Target, the antirestriction protein ArdA from Erwiniaceae (possibly a single domain): MNFTNLIVSTFLTVNTFAKYNRGILCIKTIDPASYETEADFYARCKEIHADEISPEFLFESPTGLPSAIVNEYGLNWGLMAELVRHEKDGNGQAFISFLKLKGECSAEYFEQSFIDHAENQVAALEVIADMDSLLEPLPEALRGYFDFEAYARDLFLNEYDLFEGCVFRKI

Starting design, an 84-residue minibinder: MSRNRKLTYDEIAEVIEYVLEELIEDDPDFPPADDESEFTVDLDGDPDEQIEELFEVLKKLADLADNEEAYEKAAERVRELARR

Structure prediction before any mutation:
């Protein structure tokens, strides 16, 4: 992988409802990215809380992963696995931003939607033009007269989103 | 009479999560995959005992990461939260 500095941490703290209800904070951690299967992941959680016969787990994210992935009802293993896959490609933060913007029901469309990063709409237009060939109809000789700021504003009203530094196609 | 006010579950969790976030940012492999250390804070005790347990947990976490600065930041936050 070209990125050795992971931006997104997948580590979770794992407690149980029984300990929570007794006022006991358990700060044992677990990393879903270390496990190939959901079954192996939960087997480790059970080992961590082996003092309980039938634990019901509570997960929290120290880095504030979105509620689509980790919430009071548990861990969405499918979305966590997708996050891990995208983080390995350097797109973990973009995937998180996408889930915030579009919701968990849209997760399968991330790869079709995500274009690249941009600081503002005009910078985003440059990236979009490269990926979607938007400026192909505009001859080079005429580009000095073109109002790129107005065009970008129209695109980001109708066709694209710029959110948390990420450029997405509306689907 | 205790010198400190009792911290809530959420306040203790906030401090611990703050420390974990700092340690993970500093070392992406933290905590080590084979770490078996147990870190618990019993919230039903006397406030001074609770705070001492919390300091012990924060110190252990910081020692695992060899990051005394993270401990110092967290300890300051605990003292702020616990002030009567």
């Amino acid at each position: 992988m070209n990125f050795t500095n992971l931006i997104v941490s997948t580590f979770l703290t794992v407690n149980t409802f029984a300990k929570y209800n007794r006022g006991i904070l358990c700060i044992k951690t677990i990393d879903p990215a270390s496990y190939e299967t959901e079954a192996d992941f939960y087997a480790r959680c059970k080992e961590i809380h082996a003092d309980e016969i039938s634990p019901e787990f509570l997960f929290e994210s120290p880095t504030g992963l979105p509620s689509a992935i980790v919430n009071e009802y548990g861990l969405n293993w499918g979305l966590m696995a997708e996050l891990v896959r995208h983080e390995k490609d350097g797109n973990g933060q973009a995937f998180i931003s996408f889930l915030k913007l579009k919701g968990e029901c849209s997760a399968e469309y991330f790869e079709q939607s995500f274009i690249d990063h941009a600081e503002n709409q005009v910078a985003a237009l440059e990236v979009i033009a490269d990926m979607d060939s938007l400026l192909e109809p505009l001859p080079e000789a005429l580009r000095g007269y073109f109002d790129f700021e107005a065009y970008a504003r129209d695109l980001f009203l109708n066709e694209y989103d710029l959110f948390e530094g990420c450029v997405f196609r509306k689907i | 009479m205790s010198r400190n006010r009792k911290l809530t579950y959420d306040e203790i969790a906030e401090v611990i999560e703050y420390v974990l976030e700092e340690l993970i940012e500093d070392d992406p492999d933290f905590p080590p995959a084979d770490d078996e250390s147990e870190f618990t804070v019993d919230l039903d005790g006397d406030p001074d005992e609770q705070i001492e347990e919390l300091f012990e947990v924060l110190k252990k976490l910081a020692d695992l990461a060899d990051n005394e600065e993270a401990y110092e930041k967290a300890a300051e936050r605990v003292r702020e939260l616990a002030r009567r």

The site spans a target strand running from Ile24 to Cys26, its flanking loops, and a neighbouring surface that includes Phe11, Thr13, Asn15, Tyr20, Glu60 and Pro62. The binder initially lays its first helix across this surface, from Tyr9 to Ile24. Binder residues Phe39, Val41 and Leu43 form backbone hydrogen bonds with target Ile27, Leu25 and Gly23, respectively, much as in a β-sheet.

All structures and outcomes here are computational predictions, not measurements, so experiments could show different effects on binding. Each candidate is made from the incumbent, the best design so far, and compared with it.

The first candidate, D10G/E36D, is expected to hurt binding. Binder Asp10 has no stable target contact, loop residue Glu36 only grazes target Lys28 and Arg44, and the mutant cannot be placed confidently. Glycine may destabilize the first helix, but the two effects cannot be separated.

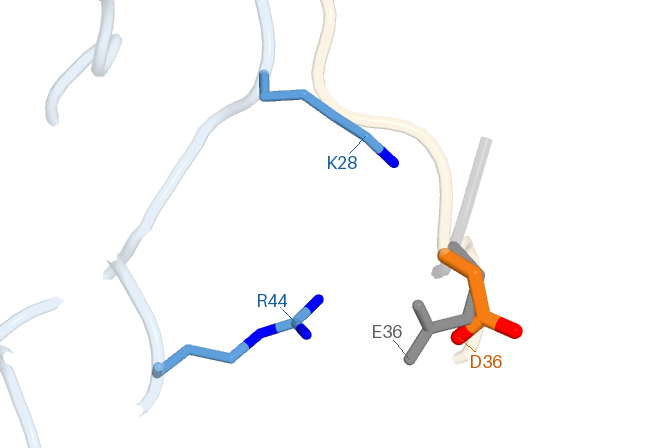
E36D near target Lys28 and Arg44, overlaid on the earlier pose, with the old side chain gray, the new one orange and target residues blue. In every panel, a dashed line is a polar contact in that particular model; the text follows the consensus of the predictions, so the two can differ.

E36N alone is predicted to be damaging, again leaving the binding mode uncertain. Binder Glu36 may offer a long, acidic reach toward target Lys28 and Arg44 that neither asparagine nor aspartate matches, although such faint contacts are weak evidence.

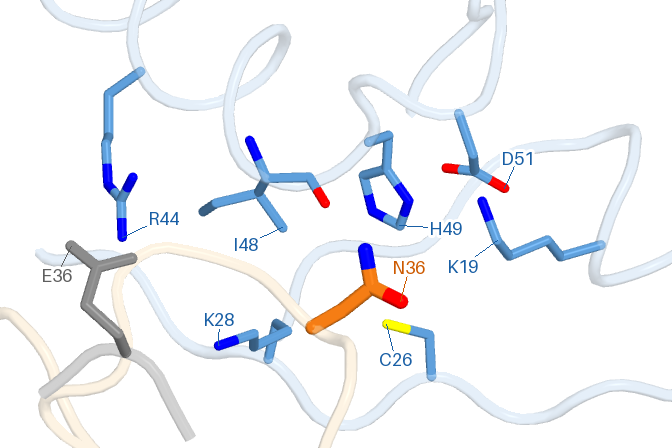
E36N overlaid on the earlier pose, with target residues including Cys26, Lys28 and Arg44.

With E17F, the modelled interface improves, and this candidate becomes the incumbent. Glu17, in the binder's first helix, sits near the like charge of target Glu60, whereas phenylalanine packs against Glu60 and Thr13. The mutation probably both relieves repulsion and buries more surface. Binder Glu21 also reaches target Thr63, while binder Thr40 loses Cys26.

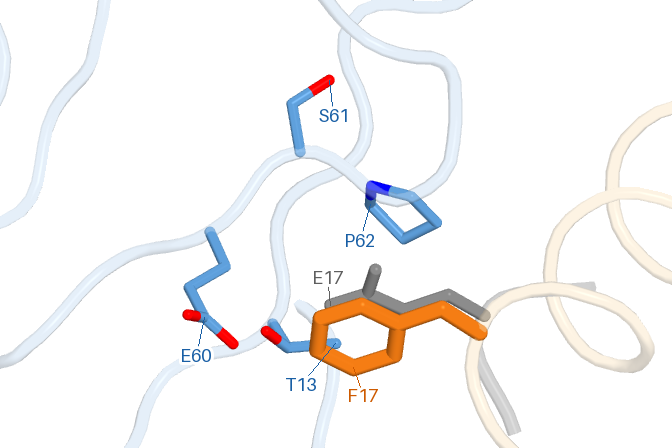
E17F with target Thr13, Glu60, Ser61 and Pro62.

D44R is predicted to boost binding and is carried forward. In the loop after the binder's strand, Asp44 scarcely meets target Arg22, but arginine lies against both Arg22 and Ile24. Binder Thr40 regains target Cys26. The added packing apparently outweighs the proximity of two positive charges and the loss of a salt bridge between binder Glu38 and target Lys28.

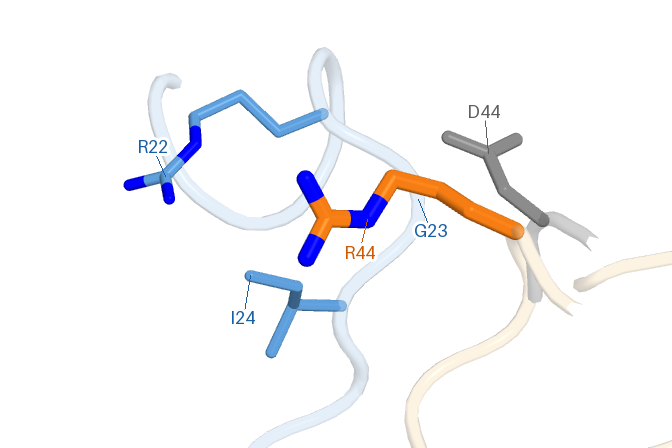
D44R with target Arg22, Gly23 and Ile24.

For Y9W/D35N, computed binding goes down sharply. Binder Tyr9 hydrogen-bonds to target Asn15 and rests on Tyr20 and Leu25. Tryptophan extends the packing to Gly23 and Ile24 but loses the hydrogen bond. Meanwhile, neutralizing binder Asp35 removes a salt bridge to target Arg44, so either lost polar interaction could be responsible.

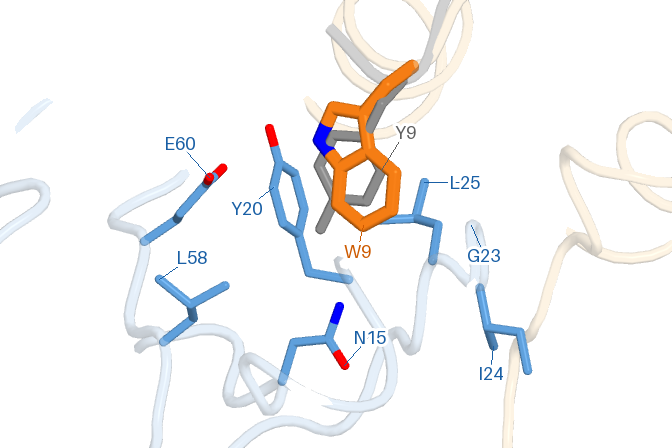
Y9W with target residues including Asn15, Tyr20, Ile24 and Leu25.

Y9A/F39Y is expected to hurt binding severely. The model finds no reliable placement for this candidate. Alanine removes the ring that covers target Tyr20 and Leu25, a plausible cause, but the added hydroxyl at binder position 39, beside target Ile27, may also contribute.

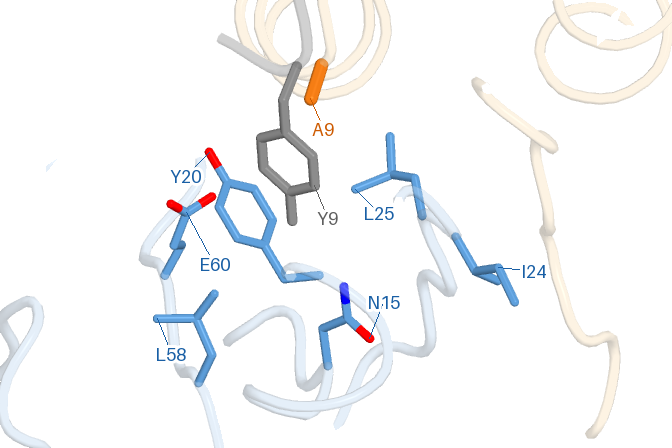
Y9A with target residues including Asn15, Tyr20 and Leu25.

L20M/F39M is predicted to be advantageous and yields a new incumbent. In the first helix, Met20 keeps the leucine's contact with target Pro62 and adds Thr13, perhaps because an unbranched chain reaches farther. Binder Met39 preserves the backbone pairing with target Ile27, and nearby Ser37 gains a backbone hydrogen bond to target Lys28. Neither methionine is tested alone.

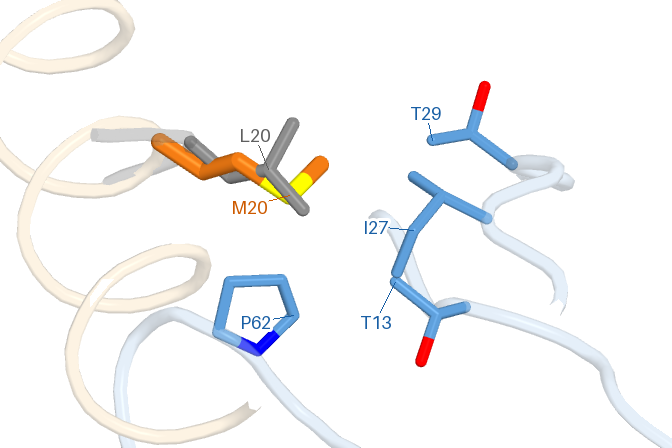
L20M with target Thr13, Ile27, Thr29 and Pro62.

Under Y9E/M20F, the modelled interface deteriorates greatly. Binder Glu9 hydrogen-bonds to target Tyr20, but it gives up the aromatic packing and brings a negative charge near target Glu60. Binder Phe20 retains Pro62 while exchanging Thr13 for Thr29. The binder shifts, and its Phe17 and Glu21 lose their contacts. Every candidate replacing Tyr9 fares much worse, which suggests that this residue matters, although each carries a second mutation.

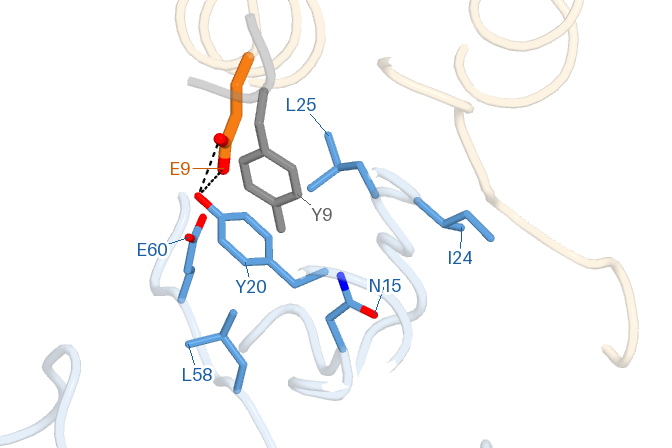
Y9E with target residues including Tyr20, Leu25 and Glu60.

I16L/E21Y is predicted to diminish binding. Both positions lie in the first helix: Leu16 adds target Leu25 to the existing Ile27 contact, and Tyr21 meets target Thr63 as the glutamate does. Binder Val57 and Leu61 also pack against Ile27. These contacts do not account for the decline.

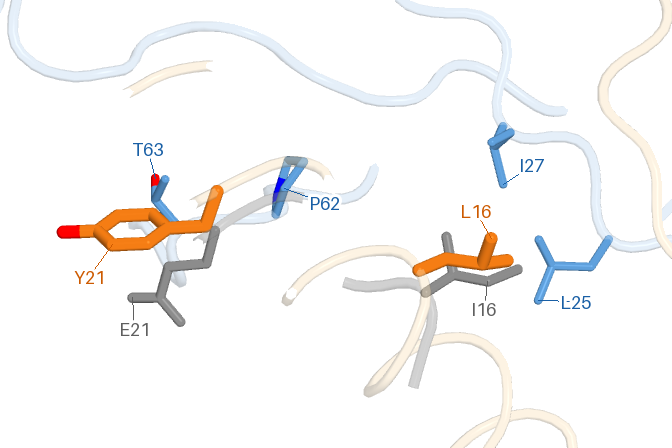
I16L and E21Y with target Leu25, Ile27, Pro62 and Thr63.

With T40M/V41M, computed binding goes down. Binder Met40 keeps target Cys26 and reaches Lys19, and Met41 maintains the backbone bond to Leu25. Binder Tyr9 recovers its intermittent hydrogen bond to target Asn15, but Ser37 loses its bond to target Lys28. Threonine and valine are β-branched and favor extended backbones, so replacing both may loosen the binder's short strand.

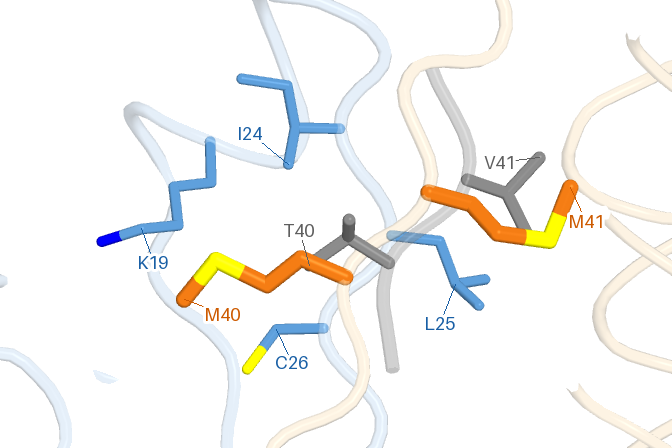
T40M and V41M with target Lys19, Ile24, Leu25 and Cys26.

F17A is predicted to be highly damaging. In the incumbent, binder Phe17 covers target Thr13, Glu60 and Pro62, whereas alanine makes no lasting contact, and binder Glu21 also leaves target Thr63. Alanine is uncharged too, so this single mutation implies that phenylalanine contributes through its bulk, beyond simply avoiding repulsion from Glu60.

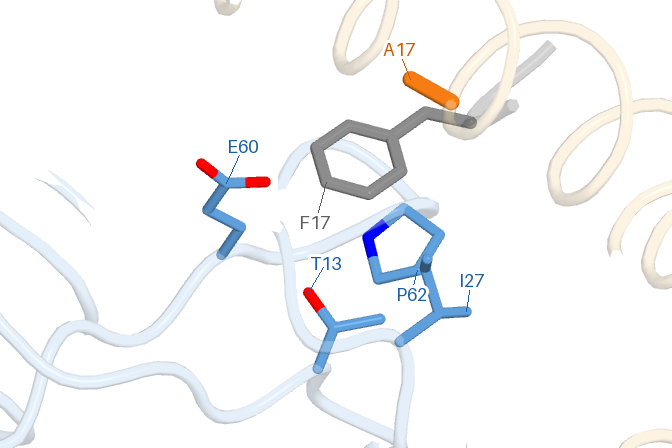
F17A with target Thr13, Ile27, Glu60 and Pro62.

A13R/L43T is expected to help, and both mutations are retained. Binder Ala13, a helical turn from Phe17, only brushes target Leu25. Arginine packs against that leucine and forms a salt bridge with target Glu60, using both its aliphatic stem and its charged tip. In the binder loop, Thr43 keeps the backbone pairing with target Gly23 and trades the leucine's packing for a side-chain hydrogen bond to the glycine backbone. Either change could supply the benefit.

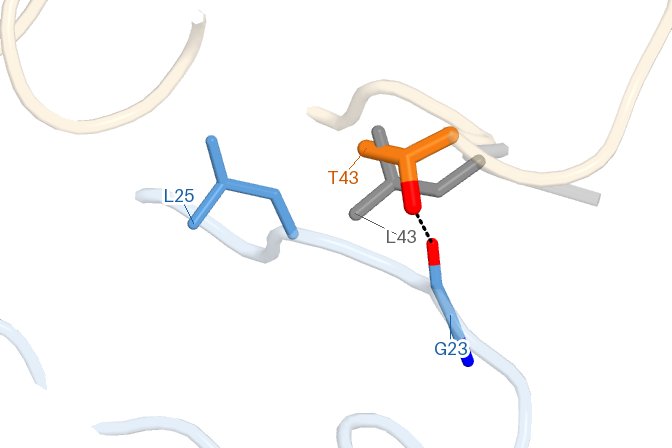
L43T with target Gly23 and Leu25.

For I24A/D34E, computed binding goes up, and the candidate replaces the incumbent. Binder Ala24 still touches target Phe11 but gives up Thr63, while loop position 34 stays clear of the target before and after. The gains appear elsewhere: binder Met39 packs against target Lys28, and Val57 and Leu61 of the second helix meet target Ile27. The binder may settle differently, though the mutated residues' own contacts offer no clear explanation.

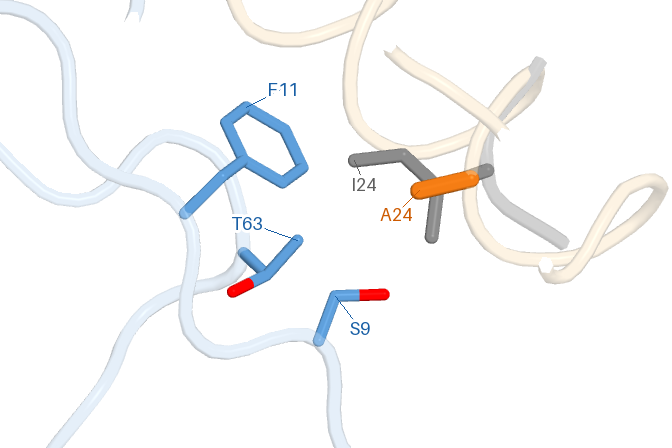
I24A with target Ser9, Phe11 and Thr63.

F30I is predicted to diminish binding substantially. Binder loop residue Phe30 only skims target Phe11, and isoleucine actually gains a backbone hydrogen bond to Thr29, with a salt bridge also forming between binder Glu36 and target Arg44. Along the first helix, however, Ile12, Met20 and Glu21 lose contacts with target Leu25, Phe11 and Thr63, respectively. The phenylalanine may support the binder's own structure and thereby position that helix.

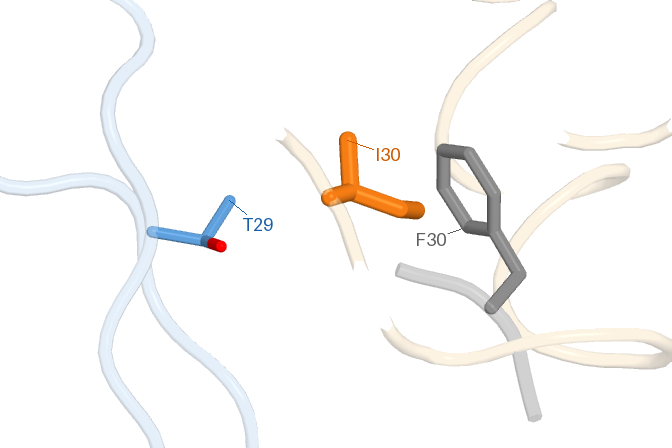
F30I beside target Thr29, with the old binder overlaid on the new pose.

With F17Q, the modelled interface deteriorates. Glutamine touches target Ser61 and hydrogen-bonds to the Pro62 backbone, but abandons the ring's packing on Thr13, Glu60 and Pro62. Binder Tyr9 now hydrogen-bonds to Glu60, while binder Arg13 loses its salt bridge there and Met20 loses Pro62. As with glutamate and alanine, the result suggests that this patch prefers a broad nonpolar face.

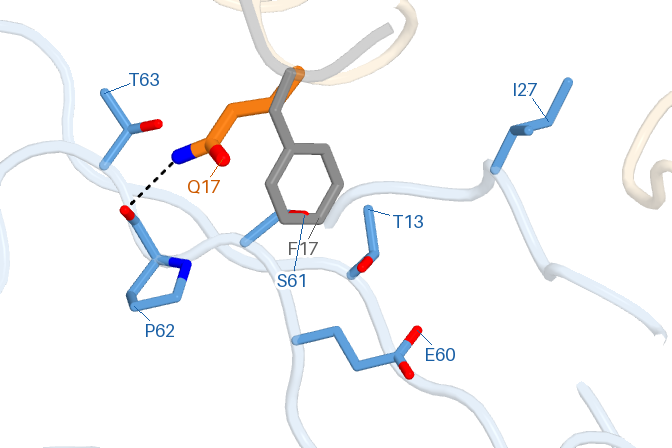
F17Q with target residues including Thr13, Glu60, Ser61 and Pro62.

A24I/P31N is predicted to be tolerated, with essentially no change, so the incumbent stands. Restoring binder Ile24 recovers target Thr63. Binder Asn31 keeps target Phe11 but releases Thr29, and neighbouring Pro32 packs on both. These gains may offset the contacts lost between binder Met20 and target Phe11 and between binder Leu61 and target Ile27.

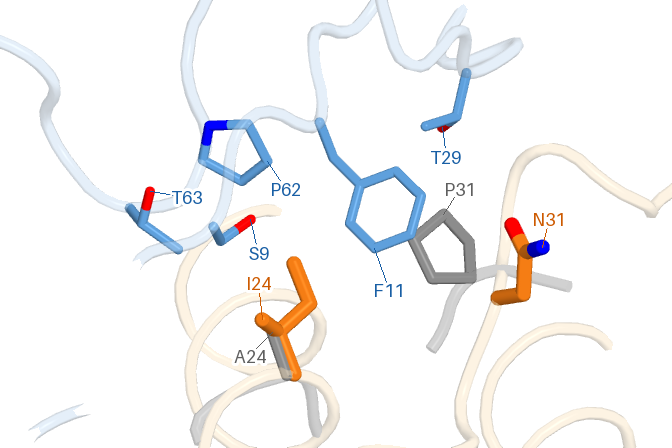
A24I and P31N with target residues including Phe11, Thr29 and Thr63.

R13S/P31N is expected to hurt. Binder Ser13 still touches target Leu25 but cannot form the salt bridge with Glu60. Binder Asn31 now only grazes target Ser9 and Asp31, while binder Pro32 takes over at Phe11, and binder Glu21, Met39 and Val57 lose packing. Since P31N is tolerated alongside A24I, the missing arginine is the likelier cause, although the loop also behaves differently here.

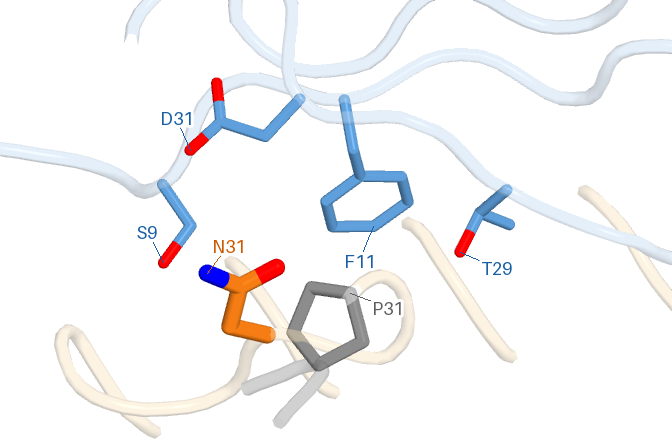
P31N with target Ser9, Phe11, Thr29 and Asp31.

The best design overall is the incumbent established by I24A/D34E, and it carries A13R/E17F/L20M/I24A/D34E/F39M/L43T/D44R relative to the start. Its interface is modelled with confidence, and its predicted binding is far better than that of the starting design.

Final design: MSRNRKLTYDEIREVIFYVMEELAEDDPDFPPAEDESEMTVDTRGDPDEQIEELFEVLKKLADLADNEEAYEKAAERVRELARR

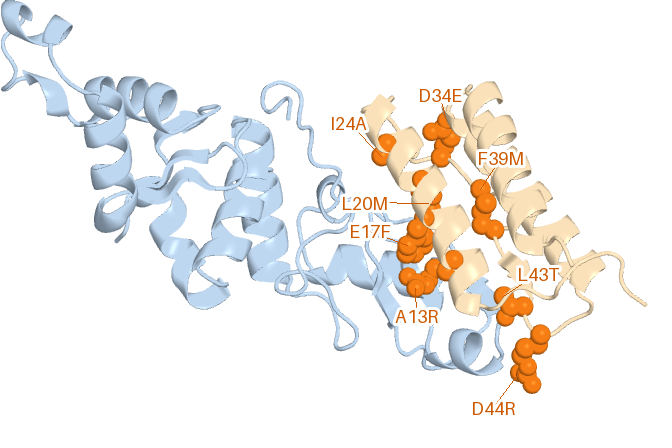
The final complex, with the target pale blue, the binder pale orange and side chains that differ from the start shown as orange spheres.

The predictions favor a binder that combines a well-packed helix with backbone pairing along target Gly23, Leu25 and Ile27. On the helix, the clearest preference is for a large nonpolar ring at position 17, over target Thr13, Glu60 and Pro62. Evidence from paired mutations also supports tyrosine at 9, against target Asn15, Tyr20 and Leu25; arginine at 13, bridging to Glu60; and flexible methionine at 20, across Phe11, Thr13 and Pro62. Position 24 accommodates a small side chain. Around the strand, the models favor methionine at 39, β-branched residues at 40 and 41, threonine at 43, and a long arginine at 44 against target Arg22.

The predictions disfavor acidic binder residues near target Glu60, small or polar residues at 17, and replacing Phe30 or Glu36, even though both hardly touch the target. Extra contacts alone do not ensure better computed binding, particularly when they come at the expense of the first helix's packing.